Designing a minibinder for a thioredoxin family protein

How can a small helical protein cover a surface where aromatic rings, backbone polar groups and charges lie side by side? Burying a greasy group is favorable, but a polar group stripped of water needs a new partner. That is the problem posed by this site on a thioredoxin family protein from Campylobacterota.

Target sequence: MKKLLFLLLLSISLFAYETDSWIHDYDKGLKLAQKEHKNIYLFIGADACKFCKIFKEKTLSQKSVMDRLHKEYILIYLSRDRHTIPKKFEKFGAPRHYFLDQNGKILFATFGVLEPAGFFTILDEAELNRGD

Starting binder, 84 residues: MSREEREREFGRIMFPVIRPNLTVLEAHLDELERMADGAGKREVRALQRQAAELRRQTEALRRNKDAAALRRIHEEATRIFLGL

Predicted complex (target, then binder):
């Protein structure tokens, strides 16, 4: 019992971040977005990135945030240390947030740690820019 | 909710987002400065002065969190960070 509970806790630790289950390949995410007729949320981070970690732990841990993201977007996470960053997004800074249409057009972009209320406000702004 | 109420709510929510994001921008520019050569350092220092101005503008909005001003600050900080 105690060892089984420890193994369950360790398994939970191995899936510490919601972004671990997201798409980690830009072209795959783009194809899926076209198939499902959804826009894309692209989060670009790094493994040794304090602000990326804060965003993952404080904002992406919130059920209300993840419910809206899964409903409205194809979710792509790219770490500049582990994943291929397309030339279009080849910048050093992290964290970066891109809201794209189904063809990869940037509808809205921002950076930094976005707390839950601020993140919802950014999502609303991104939806207002769709008419471009 | 009235338009005025929506704008006040935007300011209330986004002020505590923008202030820490200026710290993210400053840290990013400090790292770029350390990596750059002499001419590149001058270019990054100009961006650091711009970021410092955005921080002054943001702190001036602490008591009255004007939504249009905060949007402009956030957009300019984003342009500097993303290289747009």
């Amino acid at each position: 019992m105690k060892k089984l509970l420890f193994l369950l806790l360790l398994s939970i630790s191995l899936f510490a971040y919601e972004t671990d289950s997201w798409i980690h390949d830009y072209d795959k995410g783009l194809k899926l977005a076209q198939k499902e007729h959804k826009n894309i949320y692209l989060f670009i981070g790094a493994d040794a990135c304090k602000f990326c970690k804060i965003f993952k732990e404080k904002t992406l841990s919130q059920k209300s945030v993840m419910d809206r993201l899964h409903k409205e977007y194809i979710l792509i996470y790219l770490s500049r240390d582990r994943h291929t960053i397309p030339k279009k997004f080849e910048k050093f800074g992290a964290p970066r947030h891109y809201f794209l249409d189904q063809n990869g057009k940037i509808l809205f972009a921002t950076f930094g740690v976005l707390e839950p209320a601020g993140f919802f406000t950014i999502l609303d702004e991104a939806e207002l820019n769709r008419g471009d | 909710m009235s338009r005025e109420e929506r704008e006040r709510e935007f300011g209330r929510i986004m002020f505590p987002v923008i202030r820490p994001n200026l710290t993210v921008l400053e840290a990013h520019l400090d790292e770029l400065e350390r990596m750059a050569d002499g001419a590149g350092k001058r270019e990054v220092r100009a961006l650091q002065r711009q970021a410092a101005e955005l921080r002054r503008q943001t702190e001036a909005l602490r008591r009255n969190k004007d939504a249009a001003a905060l949007r402009r600050i956030h957009e300019e900080a984003t342009r500097i960070f993303l290289g747009l």

All structures and outcomes here come from computer prediction, and none has been confirmed by experiment. Each trial mutates the best design so far and is compared with it. Mutated residues belong to the binder, and the residues they touch belong to the target.

Trial 1. Problem: Asn21 hydrogen-bonds to the backbone of target Phe111 and Val113, while Phe81 lies against Gly93, Ala94, Arg96 and Phe111. What does p.Asn21Gly/p.Phe81Arg do? Solution: The variant is a far poorer predicted binder and is dropped. It cannot be placed reliably, perhaps because glycine removes the bonding amide and arginine brings a like charge toward target Arg96.

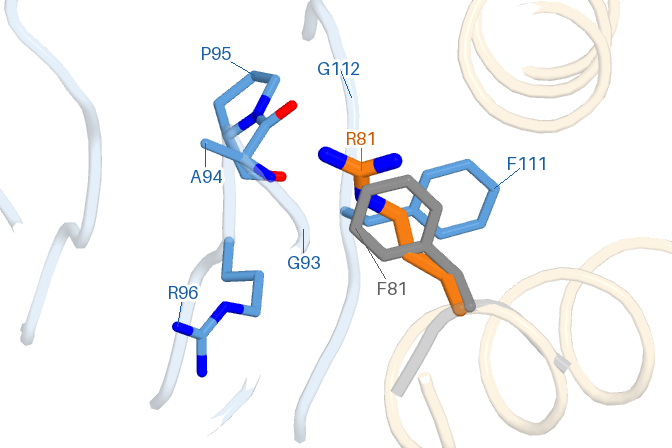
Position 81 in p.Phe81Arg, overlaid on the earlier pose near target Arg96 and Phe111, with the old side chain gray, the new one orange and target residues blue. Dashes in these pictures mark polar contacts in a single prediction; the description keeps to bonds found in a majority of the models.

Trial 2. Problem: Asn21 bonds to the target backbone and Ala27 grazes Phe51, both from helix 1. How does p.Asn21Gln/p.Ala27Asp fare? Solution: It is a better predicted binder and becomes the best design so far. Gln21 keeps the Phe111 backbone bond and trades Val113 for Thr110, while Asp27 still only grazes Phe51. The longer amide may fit better, but neither mutation is tested alone.

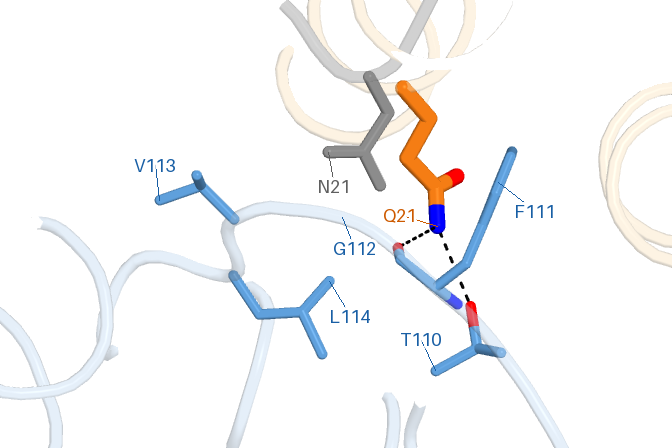
p.Asn21Gln beside target Thr110, Phe111 and Val113.

Trial 3. Problem: Val17 brushes target Leu114 and Gly118, and Glu31 rests on Phe92. What follows from p.Val17Tyr/p.Glu31Trp? Solution: Binding is less likely, by the model, so both are discarded. Tyr17 presses against Leu114, Gly118 and Ile122, and Trp31 stays on Phe92. The added contact does not explain the decline.

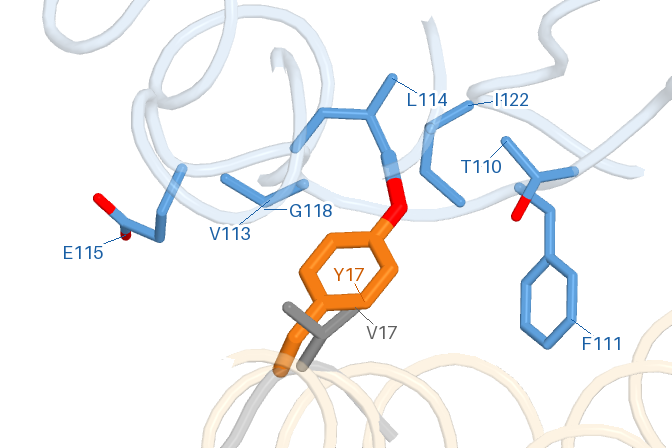
p.Val17Tyr near target Leu114, Gly118 and Ile122.

Trial 4. Problem: Val17 sits lightly by target Leu114, and Leu25 leans on Phe111. What happens with p.Val17Glu/p.Leu25Glu? Solution: This far poorer predicted binder is set aside. No dependable complex emerges, plausibly because carboxylates lose water against these nonpolar residues without gaining a partner.

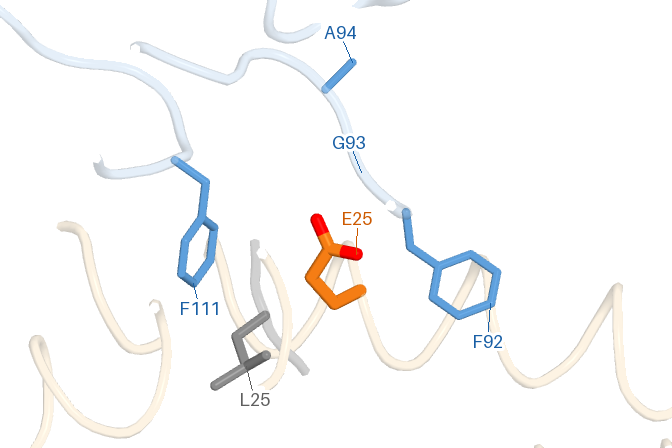
p.Leu25Glu near target Phe92 and Phe111.

Trial 5. Problem: Ile13 touches target Ala117, and Arg71, in helix 3, forms a salt bridge with Glu125. What is the effect of p.Ile13Tyr/p.Arg71Ile? Solution: Predicted binding is about the same, and neither is kept. Tyr13 meets Thr121, Ile71 has no lasting partner, and binder Arg6 reaches target Leu128. The salt bridge seems dispensable, or is offset by new contacts.

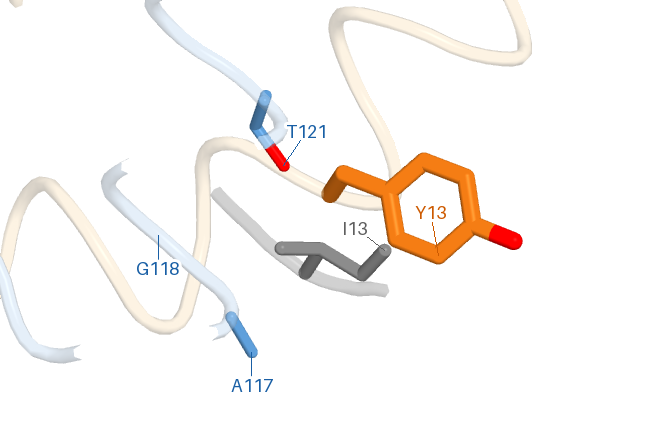
p.Ile13Tyr beside target Ala117 and Thr121.

Trial 6. Problem: Phe10 covers target Thr121 and Glu125, while Leu82 meets Arg96, Tyr98 and Ala109. Where does p.Phe10Asn/p.Leu82Gln lead? Solution: The variant is about as likely to bind, by the model, and is not adopted. Asn10 disengages and Gln82 merely skims the target. New bonds from binder Asp27 to target Lys50 and binder His28 to the target Ala94 backbone may compensate.

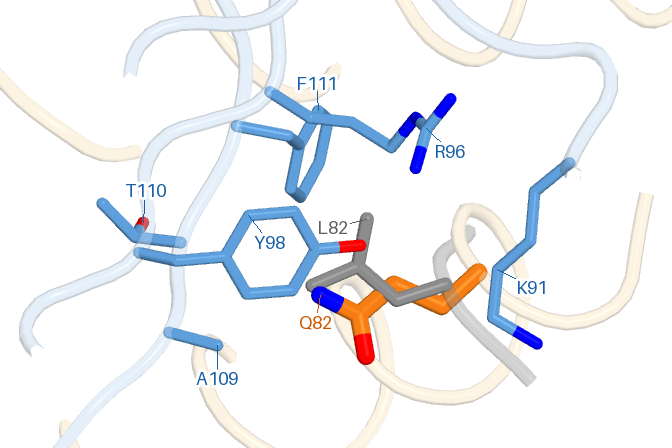
p.Leu82Gln near target Lys91, Tyr98 and Ala109.

Trial 7. Problem: Leu25 and Phe81 both contact target Phe111, from different helices. What comes of p.Leu25Pro/p.Phe81Val? Solution: The result is a far poorer predicted binder, with no trustworthy placement, and is dropped. Proline probably disturbs helix 1, and valine cannot cover the area that a ring does.

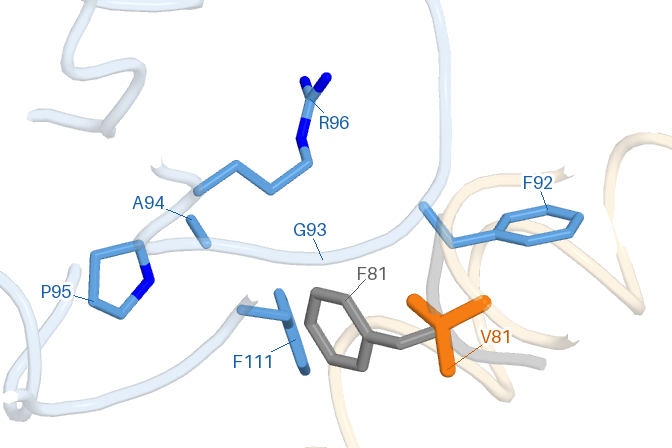
p.Phe81Val near target Gly93, Arg96 and Phe111.

Trial 8. Problem: Ala77 touches target Phe111, and Leu82 lies against Arg96, Tyr98 and Ala109. How does p.Ala77Leu/p.Leu82Lys compare? Solution: It is much less likely to bind, by the model, and is discarded. Leu77 stays on Phe111, but Lys82 only brushes Lys91 and Ala109. Leucine may crowd the ring, or nearby positive charges on the target may repel lysine.

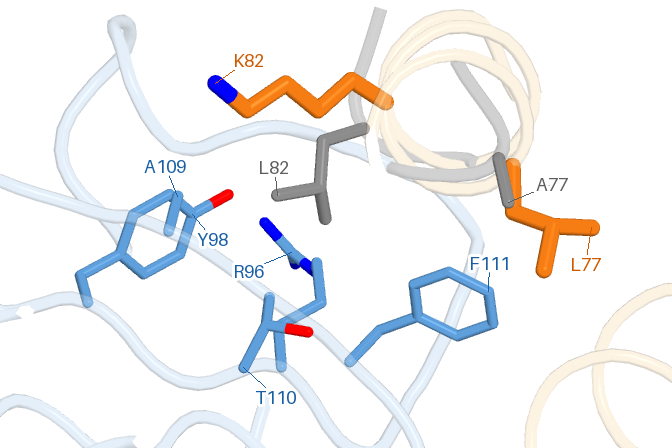
p.Ala77Leu/p.Leu82Lys near target Arg96, Ala109 and Phe111.

Trial 9. Problem: Met14 contacts target Thr121 and Ile122, and Phe81 spans Gly93, Ala94, Arg96 and Phe111. What does p.Met14Leu/p.Phe81Ile change? Solution: Predicted binding is far poorer, so neither is retained. Leu14 loses its hold, and Ile81 touches Phe92, Gly93 and Phe111 but misses Ala94 and Arg96. Both replacements are hydrophobic, suggesting that reach and shape matter too.

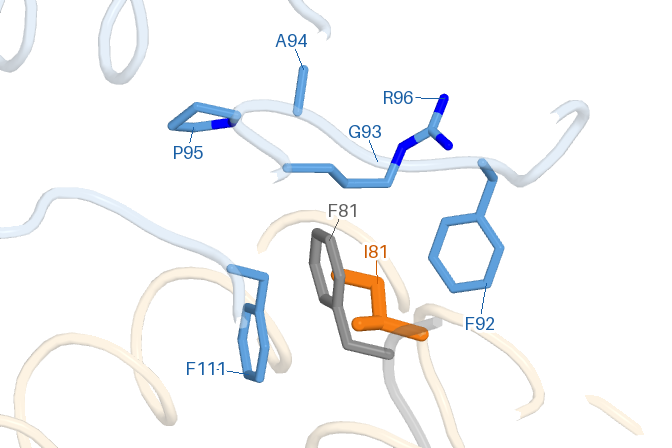
p.Phe81Ile near target Phe92, Gly93 and Phe111.

Trial 10. Problem: Glu31 rests on target Phe92, and the terminal Leu84 grazes Ile106 and Ala109. What about p.Glu31Arg/p.Leu84Phe? Solution: It is a comparable predicted binder and is not carried forward. Arg31 just reaches Phe92, Phe84 skims Lys91, and the binder's Leu82 backbone bonds to target Lys91. These positions appear peripheral.

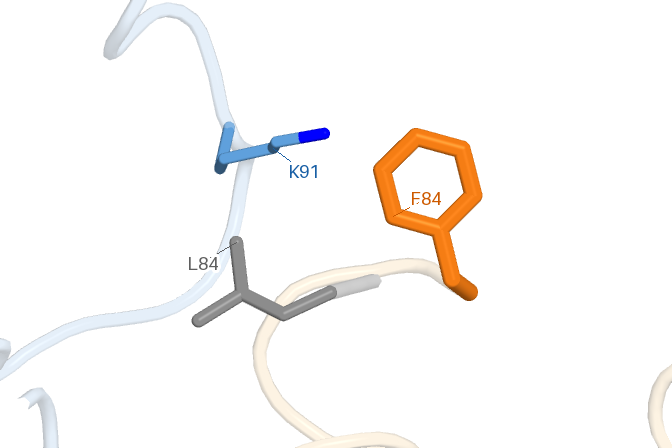
p.Leu84Phe near target Lys91, with the old binder overlaid on the new pose.

Trial 11. Problem: Leu25 leans on target Phe111, and Leu82 on Arg96 and Tyr98. What results from p.Leu25Glu/p.Leu82Arg? Solution: Binding becomes far less likely, by the model, and the pair is dropped. The complex is unresolved, as in trial 4, which casts suspicion on the shared Glu25, though Arg82 could also repel target Arg96.

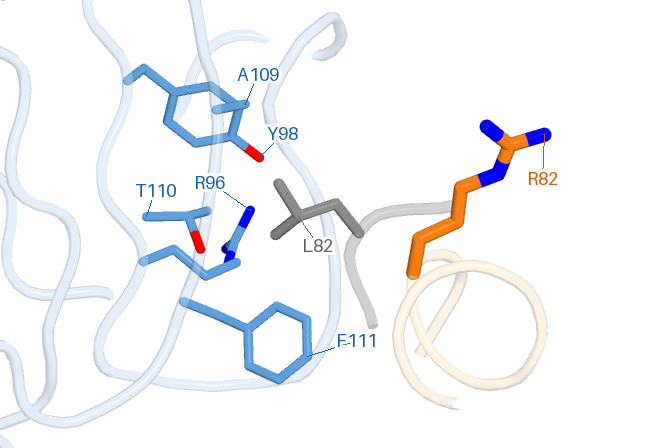
p.Leu82Arg near target Arg96 and Tyr98.

Trial 12. Problem: Pro20 has no lasting target partner, and His28 lies against Phe92. How does p.Pro20Leu/p.His28Asn perform? Solution: This better predicted binder becomes the best design so far. Leu20 meets Val113, Asn28 hydrogen-bonds to the Ala94 backbone, and binder Asp27 pairs with target Lys50. Removing proline may also steady helix 1, though the two mutations' contributions cannot be separated.

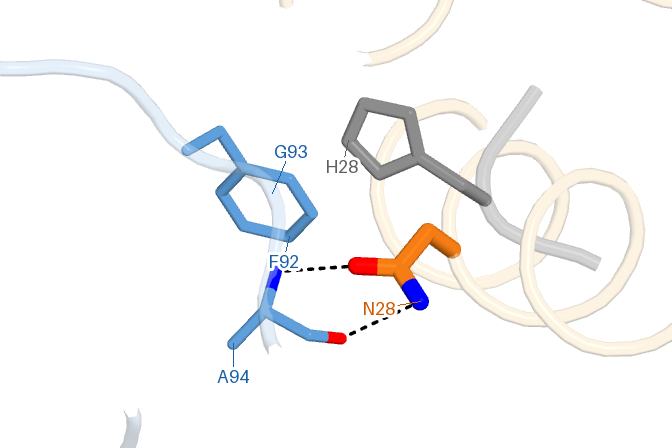
p.His28Asn beside target Phe92, Gly93 and Ala94.

Trial 13. Problem: Met14 touches target Thr121, and Phe81 still lies between Gly93, Ala94, Arg96 and Phe111. What does p.Met14Asn/p.Phe81Gly bring? Solution: The variant is a far poorer predicted binder and is discarded. The binder settles differently, with Asn14 bonding to Glu125 and Gly81 hardly reaching Phe111. Losing the ring probably removes an anchor.

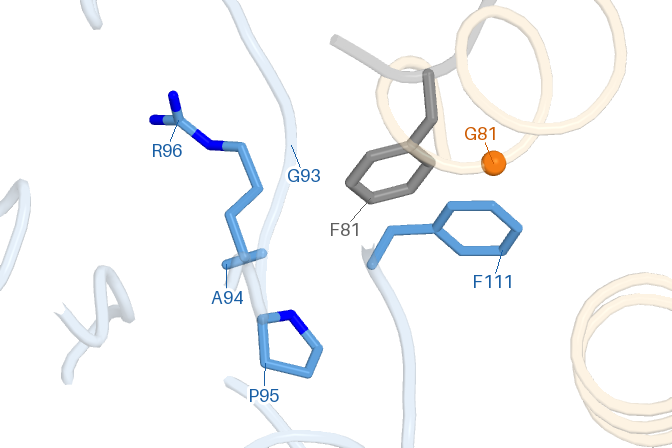
p.Phe81Gly near target Ala94, Arg96 and Phe111.

Trial 14. Problem: Phe10 covers target Thr121 and Glu125, and Leu82 meets Arg96 and Tyr98. How does p.Phe10Leu/p.Leu82Asn turn out? Solution: Predicted binding is essentially unchanged, and neither is kept. Leu10 grazes Thr121, while Asn82 retains Arg96. As in trial 6, both positions seem to tolerate smaller or polar uncharged replacements.

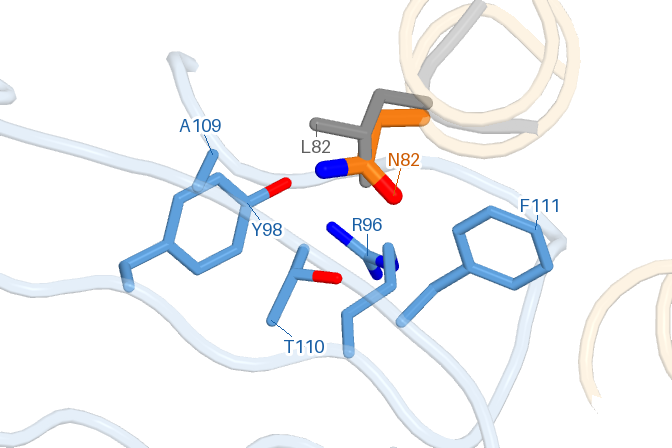
p.Leu82Asn near target Arg96 and Tyr98.

Trial 15. Problem: Phe10 lies on target Thr121 and Glu125, and Gln21 bonds to Thr110 and the Phe111 backbone. What follows from p.Phe10Tyr/p.Gln21Asn? Solution: It is about equally likely to bind, by the model, and is not adopted. Tyr10 keeps the same partners, Asn21 regains its original backbone bonds, and binder Asp27 loses its salt bridge. Either amide apparently serves, which cautions against crediting glutamine alone for trial 2.

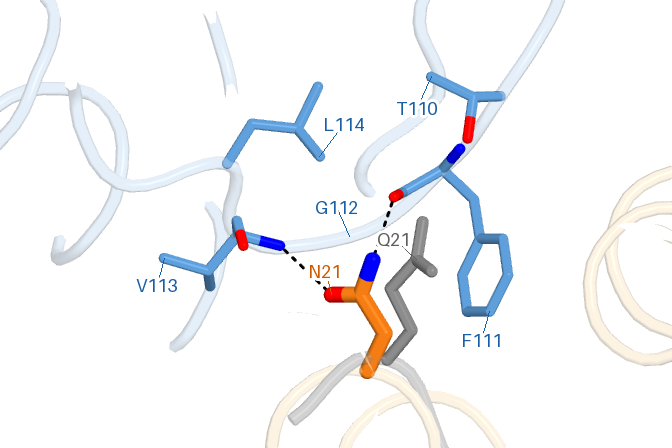
p.Gln21Asn beside target Phe111, Gly112 and Val113.

Trial 16. Problem: Gln21 bonds to target Thr110 and the Phe111 backbone, and Asn28 to the Ala94 backbone. What does p.Gln21Leu/p.Asn28Ile do? Solution: It yields a poorer predicted binder and is dropped. Leu21 rests on Phe111 and Gly112, Ile28 rests on Phe92, and binder Asp27 loses its contacts. Nonpolar contact seems not to repay the lost hydrogen bonds.

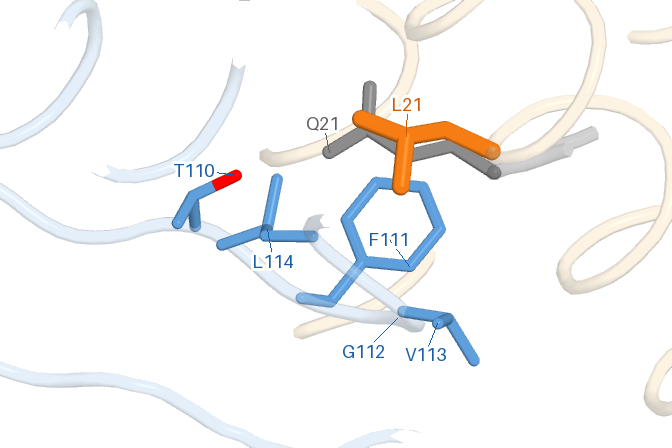
p.Gln21Leu beside target Thr110, Phe111 and Gly112.

Trial 17. Problem: Gln21 and Leu25 both engage target Phe111. What happens with p.Gln21Leu/p.Leu25Thr? Solution: By the model, binding is much less likely, and neither is retained. The binder moves, leaving Leu21 only skimming Phe111 and Thr25 detached. The drop exceeds that of trial 16, which shares Leu21, suggesting that Leu25 matters.

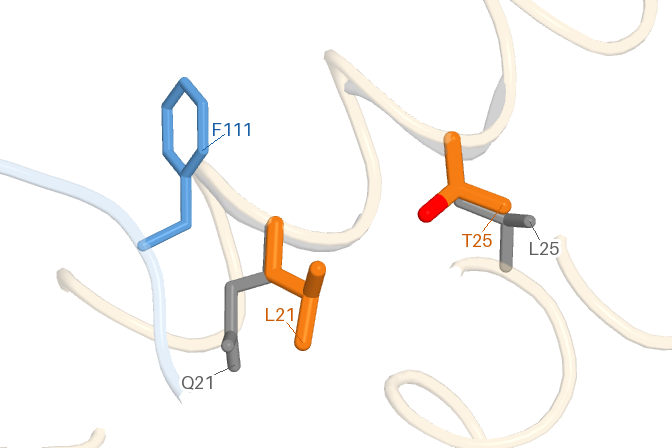
p.Gln21Leu/p.Leu25Thr near target Phe111, with the old binder overlaid on the new pose.

Trial 18. Problem: Asn28 bonds to the target Ala94 backbone, and His74 to Thr110. What is the effect of p.Asn28Asp/p.His74Phe? Solution: The variant is a similar predicted binder and is not kept. Asp28 only brushes Phe92 and Gly93, while Phe74 nestles against Phe108, Thr110 and Ile122. The new packing may offset the lost bonds, or those bonds may contribute little.

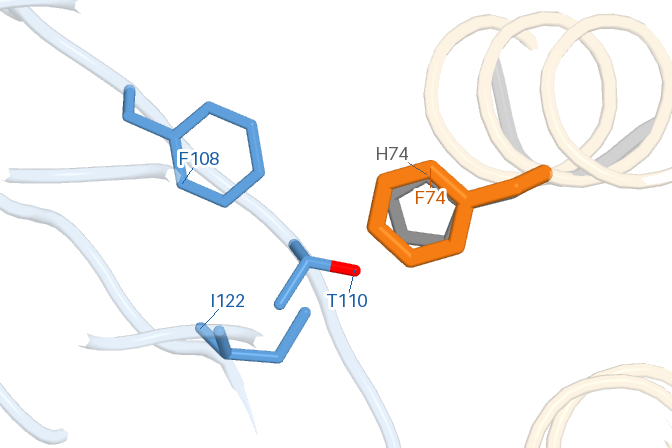
p.His74Phe near target Phe108, Thr110 and Ile122.

The best design overall comes from trial 12 and carries p.Pro20Leu/p.Asn21Gln/p.Ala27Asp/p.His28Asn. It is a far better predicted binder than the start, and its interface is modelled with confidence.

Final sequence: MSREEREREFGRIMFPVIRLQLTVLEDNLDELERMADGAGKREVRALQRQAAELRRQTEALRRNKDAAALRRIHEEATRIFLGL

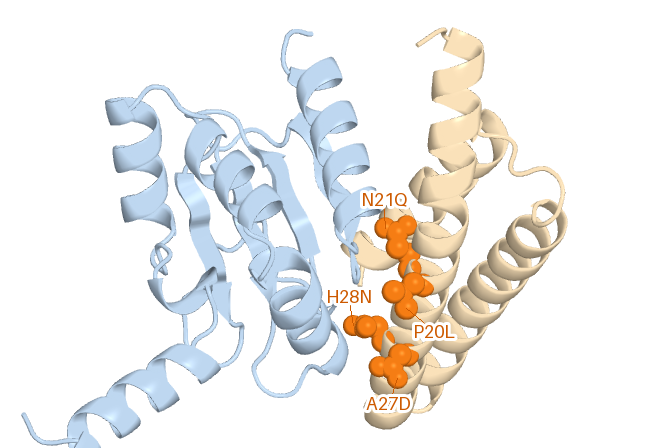
The final complex, with the target pale blue, the binder pale orange and side chains that differ from the start as orange spheres.

What does this target want? Because the mutations come in pairs, lessons about single positions are inferences. The predictions favor surrounding target Phe111 with binder Leu25, an aromatic Phe81 and an amide at position 21, either Gln or Asn, that bonds to the target backbone. Every variant that replaces binder Leu25 or Phe81 fares far worse, as do those altering binder Met14 or Ala77, although partner mutations cloud that evidence.

Around this core, the predictions favor binder Leu20 against target Val113, binder Asn28 at the target Ala94 backbone and binder Asp27 near target Lys50, although those last two bonds can be lost without a net penalty. Binder positions 10, 13, 71, 74 and 84 appear more permissive. The predictions argue against charge or proline at binder position 25, losing the ring at 81, removing the amide at 21, and placing a positive charge at 81 or 82, close to target Arg96.